Reading an antibody interface with a DUF192 domain-containing protein

The starting design is an antibody Fv that sits over a short helix and the neighbouring loops of its target, a DUF192 domain-containing protein.

Target sequence: MRRSWQDGERVLRTPNGPVPLRVAASYRARTRGLLGSDGITGALLLTPASSIHTVRMRFAIDVAYLDRRLRVLAVRTMPPGRVGRPRLRARHVLEAEAGAMAGWGVVRGAVLAVD

Starting design: VH: EVQLVESGGGLVQPGGSLRLSCAASGFTLSNTLMNWVRQAPGKGLEWVGEIESNEYSTTTHYAESVKGRFTISRDDSKNSLYLQMNSLKTEDTAVYYCARFSPPPPSQPRENTYESPWGQGTTVTVSS VL: DIVMTQTPLSLSVTPGQPASISCKSSQSLGGKNEVTFLNWVLQKPGQSPQRLIYEVSKRSSGVPDRFSGSGSGTDFTLKISRVEAEDVGVYYCMQGEKTSTFGQGTKLEIK

Every structure and binding outcome here is computed, with no experiment behind it. Binder residues are marked VH or VL and numbered sequentially along each chain; unmarked residues are the target's.

On the helix, Tyr27 meets all three VH binding loops, while Arg28 and Arg32 form salt bridges with VH Glu50 and VL Glu97, respectively. CDR-H3 reaches across to His53, and VL Glu55 pairs with Arg56. This is our first working design.

1. VH Glu52, in CDR-H2, lies against Ser26 and Tyr27 and hydrogen-bonds to the Tyr27 backbone. What does E52Q do? Prediction: modelled binding is weaker, so glutamate stays. The mutant cannot be placed reliably, leaving its contacts unknown. Perhaps a neutral amide accepts that hydrogen bond less well than a carboxylate.

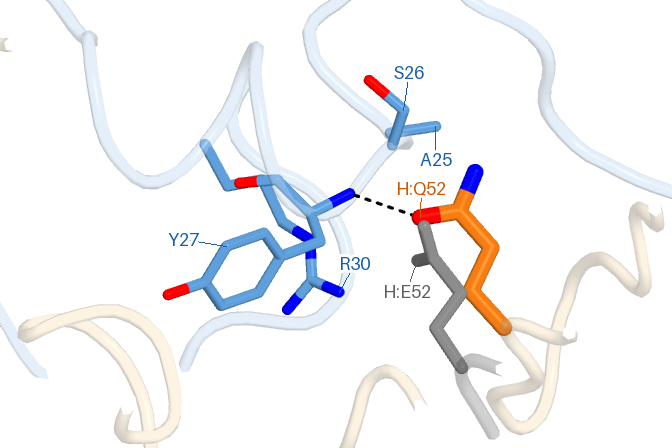
VH E52Q near Ser26 and Tyr27, with the old side chain gray, the new one orange and target residues blue. These views use one predicted model apiece and draw its polar contacts as dashes; the text follows the consensus of the predictions, so the two can differ.

2. VL Glu34, in CDR-L1, only grazes Arg22 and Arg32. How does E34W fare? Prediction: computed binding is about the same, and the edit is left behind. Tryptophan rests against Leu35 and Gly36, but this contact apparently offers no net advantage over glutamate.

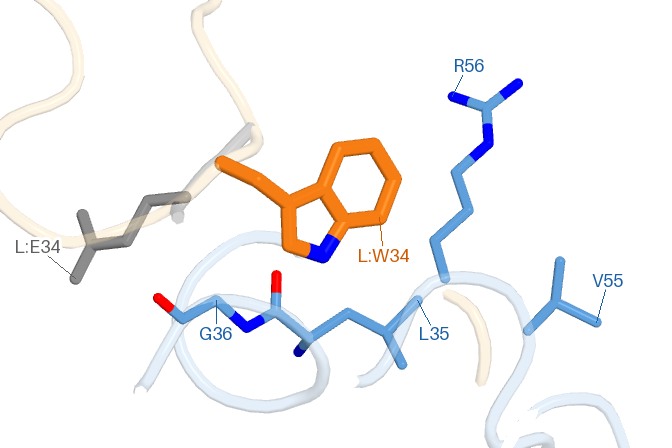
VL E34W near Leu35 and Gly36, with the old binder laid onto the new pose.

3. The backbone of VL Thr99, in CDR-L3, hydrogen-bonds to Arg28. What follows from T99D? Prediction: little changes in expected binding, and threonine remains. Aspartate finds no lasting partner, although VH Tyr56 gains contact with His92. An acid near an arginine does not guarantee a salt bridge.

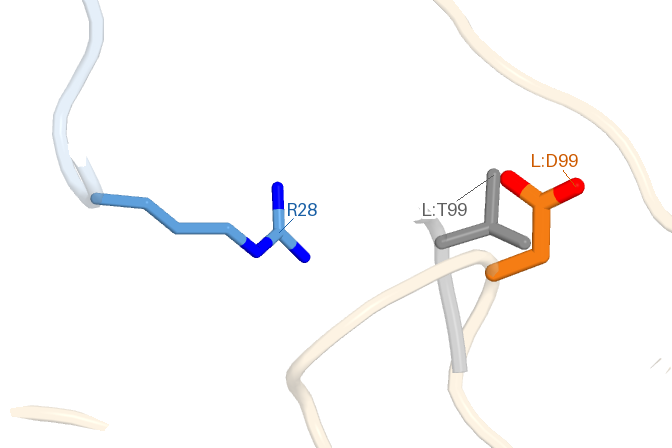
VL T99D beside Arg28.

4. VL Lys58, in CDR-L2, sits close to Arg56. What happens with K58N? Prediction: the mutant is expected to bind more strongly and becomes the working design. Asparagine hardly reaches Arg56, so the benefit probably comes from removing repulsion between two positive charges.

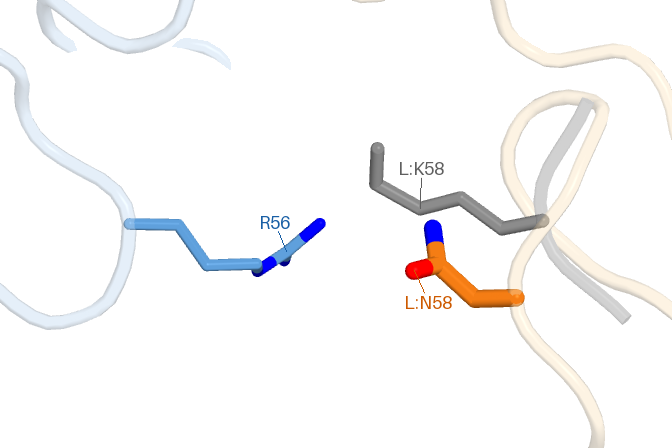
VL K58N beside Arg56.

5. VH Pro106, in CDR-H3, rests against Thr31 and His53. What does P106R bring? Prediction: stronger computed binding, so the edit is carried forward. Arginine lies along Leu35, Ile52 and His53, hydrogen-bonds to the His53 backbone through both main chain and side chain, and forms a salt bridge with Glu95. Its long stem and charged tip seem to suit this mixed surface, outweighing the lost contact between VL Asn33 and Gly36.

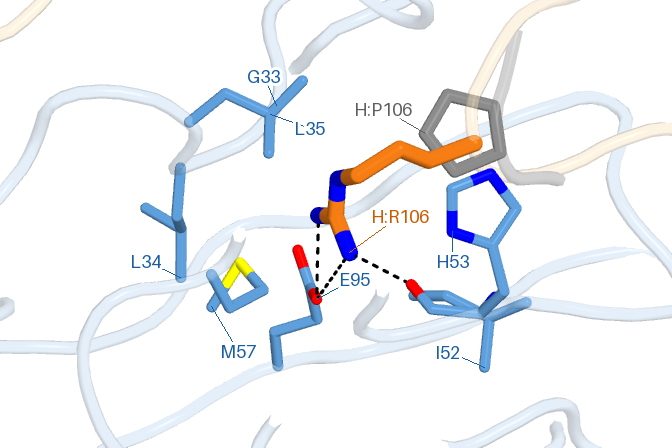
VH P106R among Leu35, Ile52, His53 and Glu95.

6. VH Pro104, also in CDR-H3, brushes Tyr27 and Thr31. Where does P104E leave us? Prediction: modelled binding holds level, and we keep proline. Glutamate is just as peripheral. Backbone hydrogen bonds to Arg30 appear from VH Asn31 and VH Arg106, without evident benefit.

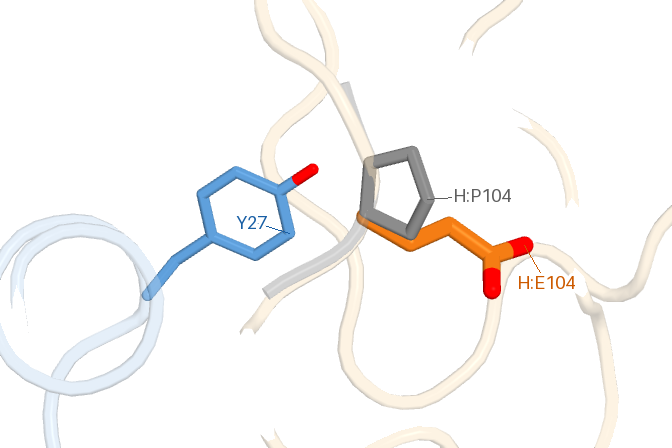
VH P104E near Tyr27.

7. VL Asn33, in CDR-L1, touches Ser37 and hydrogen-bonds to it through its own backbone. What comes of N33D? Prediction: expected binding is essentially unchanged, so asparagine stays. Aspartate preserves both interactions, plausibly because neither needs the amide. Elsewhere, VH Ser107 trades its Leu46 contact for a backbone hydrogen bond to Ser51.

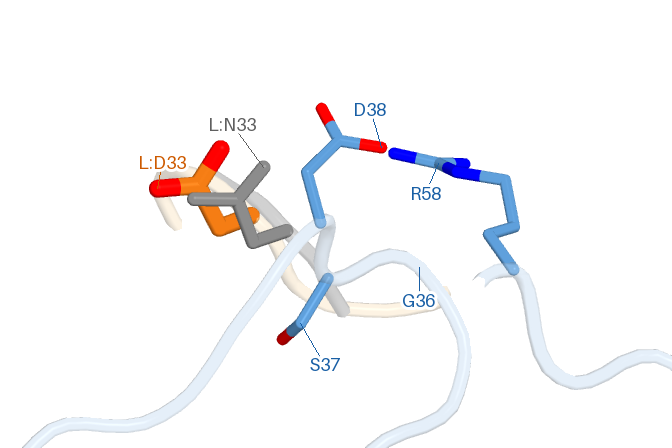
VL N33D beside Gly36, Ser37 and Asp38.

8. In the working design, VL Thr99 now only skims Arg28. What about T99Y? Prediction: the mutant's computed binding is comparable, and it is set aside. Tyrosine makes a backbone hydrogen bond to Arg28. Since neither losing this bond with aspartate nor gaining it here shifts the outcome, it probably contributes little.

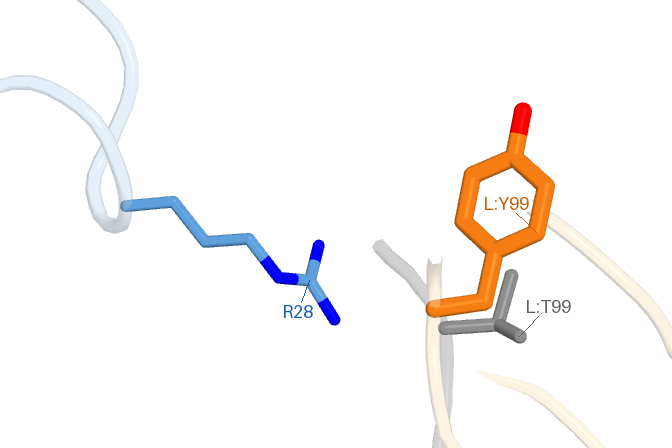
VL T99Y beside Arg28.

9. VH Asn54, in CDR-H2, leans on Pro48. How does N54M compare? Prediction: binding weakens in the model, and asparagine is retained. Methionine contacts Ala25 instead, while VH Tyr56 loses its hold on Trp5 and Thr47, including the hydrogen bond to the latter. The longer side chain may displace this neighbour.

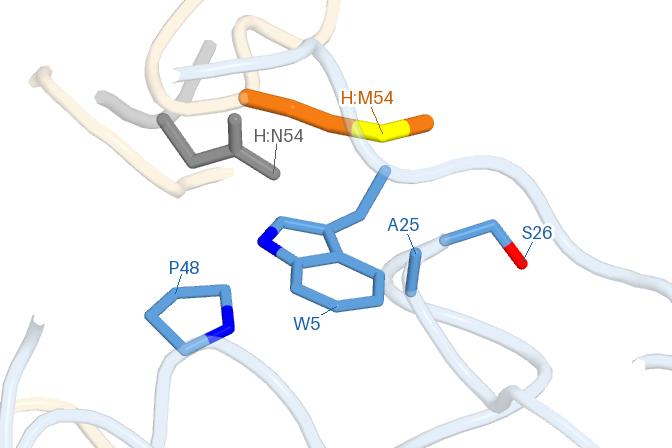
VH N54M among Trp5, Ala25 and Pro48.

10. VH Ser107, in CDR-H3, sits against Leu46. What is the effect of S107R? Prediction: weaker modelled binding, leaving the working design as it is. Arginine makes no persistent contact with the target, suggesting that a long, charged side chain cannot settle where serine fits.

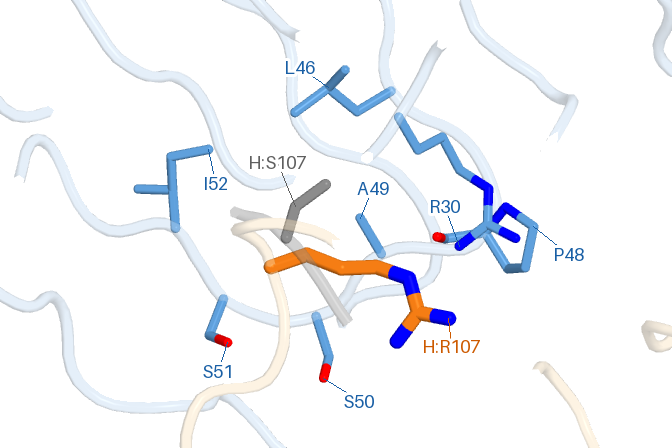
VH S107R near Arg30, Leu46, Ala49 and Ser51.

11. Return to VH Asn54 and its contact with Pro48. What does N54W do? Prediction: this mutant is expected to bind more weakly and is dropped. Tryptophan keeps the Pro48 contact, but VH Tyr56 no longer touches or hydrogen-bonds to Thr47. Both larger replacements share that loss, which points to bulk here disturbing the tyrosine.

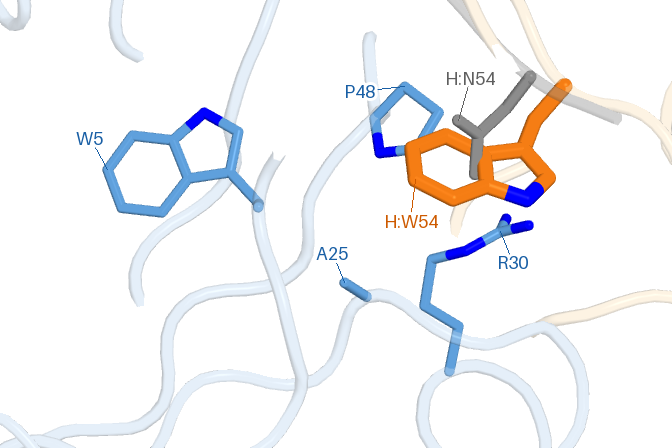
VH N54W among Trp5, Ala25, Arg30 and Pro48.

12. VH Tyr56 itself, in CDR-H2, lies against Trp5, Thr47 and Pro48 and hydrogen-bonds to Thr47. How does Y56L turn out? Prediction: computed binding is weaker, so tyrosine stays. Leucine manages only a glancing contact with Trp5, and VH Ser107 shifts from Leu46 to Ser51. This patch likely favors a broad ring with hydrogen-bonding ability.

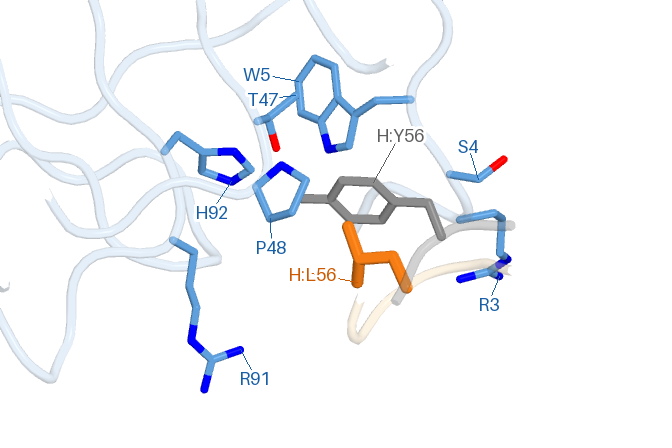
VH Y56L near Trp5, Thr47 and Pro48.

13. VH Ser102, in CDR-H3, hydrogen-bonds through its backbone to Tyr27. What happens with S102L? Prediction: modelled binding grows stronger, and the edit joins the working design. Leucine exchanges that bond for packing against Tyr27. Backbone hydrogen bonds form from VH Pro103 to Thr31 and from VH Ser107 to Ser51, and VH Arg110 reaches Val55, though VL Phe37 leaves Arg28. Nonpolar contact with the ring and a better-seated loop may both contribute.

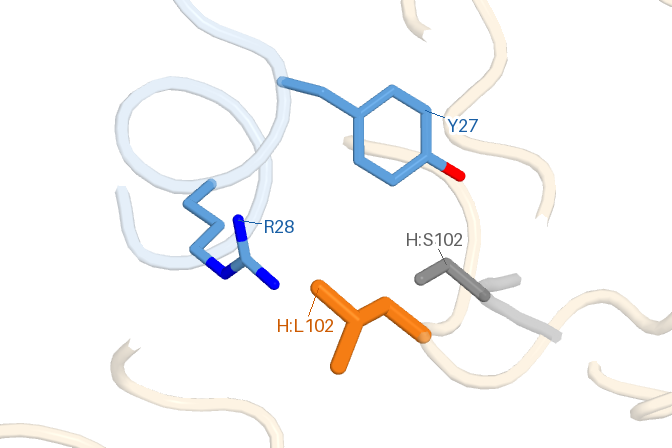
VH S102L beside Tyr27 and Arg28.

14. VH Arg106 now touches Leu35, Ile52, His53 and Met57, with its bonds to His53 and Glu95 intact. What does the reversal, R106P, give? Prediction: expected binding weakens, so arginine is kept. Proline contacts Thr31, Ile52 and His53 and retains the main-chain bond to His53. Leu35, Met57 and Glu95 are lost, as is the contact of VH Arg110 with Val55. Arginine's advantage therefore seems to lie in its side chain's reach and charge.

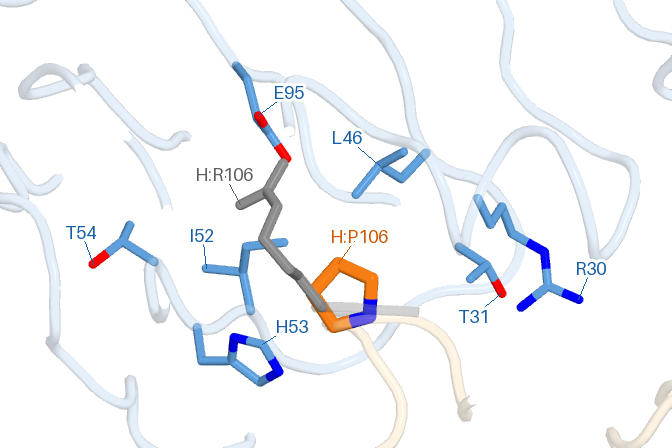
VH R106P among Thr31, Ile52, His53 and Glu95.

15. VH Pro104 still makes only light contact with Tyr27 and Thr31. How does P104L fare? Prediction: no appreciable change in computed binding, and proline remains. Leucine engages the target no more closely, although a few contacts shift elsewhere. With glutamate also tolerated, this side chain appears to matter little.

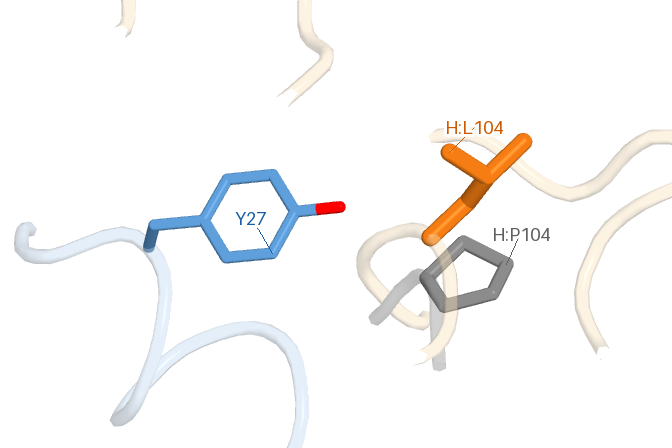
VH P104L near Tyr27.

16. VH Ser107 now makes a backbone hydrogen bond to Ser51. What follows from S107T? Prediction: the mutant binds more weakly in the model and is not adopted. Threonine keeps that bond, adds one to Arg30 and touches Leu46 and Ala49, while VH Pro109 also gains contacts. However, VH Leu33 loses Arg28, VH Pro105 loses Thr31 and VH Arg110 loses His53. The contacts alone do not explain the result; as with arginine, extra bulk may unsettle the loop.

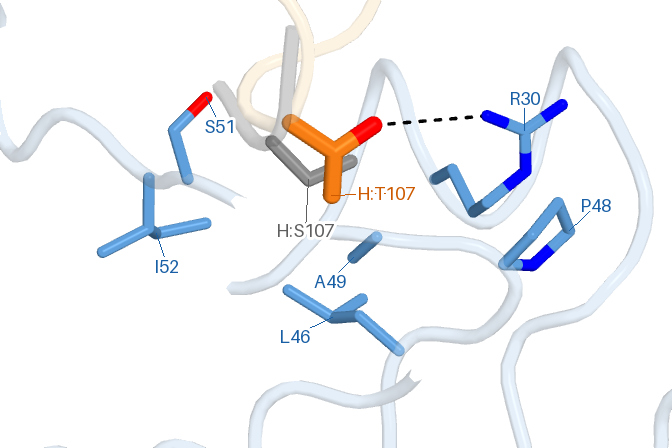
VH S107T near Arg30, Leu46, Ala49 and Ser51.

17. VH Leu33, in CDR-H1, nestles against Tyr27 and Arg28. What does L33Y do? Prediction: computed binding comes out weaker, and leucine stays. Tyrosine keeps both contacts and hydrogen-bonds to Arg28; further bonds link VH Asn54 to Ala25 and VH Gln108 to Arg30. VH Arg110 loses Val55, hinting at a costly rearrangement, but the cause is unclear.

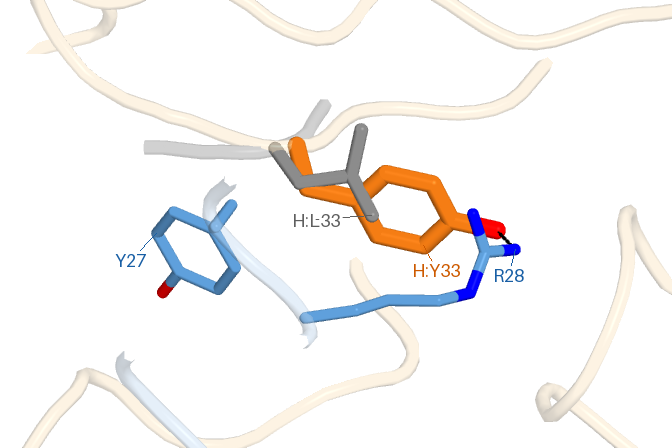
VH L33Y beside Tyr27 and Arg28.

The best design overall combines VH S102L/P106R with VL K58N. Its predicted binding is far stronger than the starting design's, and its interface is modelled with moderate confidence.

Final design: VH: EVQLVESGGGLVQPGGSLRLSCAASGFTLSNTLMNWVRQAPGKGLEWVGEIESNEYSTTTHYAESVKGRFTISRDDSKNSLYLQMNSLKTEDTAVYYCARFLPPPRSQPRENTYESPWGQGTTVTVSS VL: DIVMTQTPLSLSVTPGQPASISCKSSQSLGGKNEVTFLNWVLQKPGQSPQRLIYEVSNRSSGVPDRFSGSGSGTDFTLKISRVEAEDVGVYYCMQGEKTSTFGQGTKLEIK

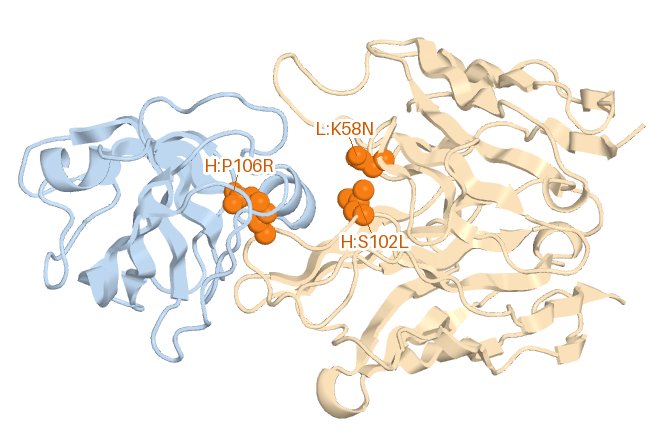
The final complex, with the target pale blue, the binder pale orange and side chains that differ from the start as orange spheres.

So what does this target want from a binder? Around Tyr27, the predictions favor leucines at VH 33 and VH 102, with VH Glu52 accepting a hydrogen bond from the target backbone. They favor arginine at VH 106, stretching past Leu35 and Ile52 to Glu95, and tyrosine at VH 56, against Trp5, Thr47 and Pro48. In the final model, acids meet the target's arginines: VH Glu50 at Arg28, VL Glu34 and VL Glu97 at Arg32, and VL Glu55 at Arg56, although no mutant isolates these salt bridges.

The predictions argue against a positive charge at VL 58, where neutral asparagine does better, and against enlarging VH Asn54 or VH Ser107. The replacements tried at VH 104 and VL 33, 34 and 99 make little difference. An added hydrogen bond does not ensure stronger predicted binding, so judge each edit by what its neighbours keep as well as by what it gains.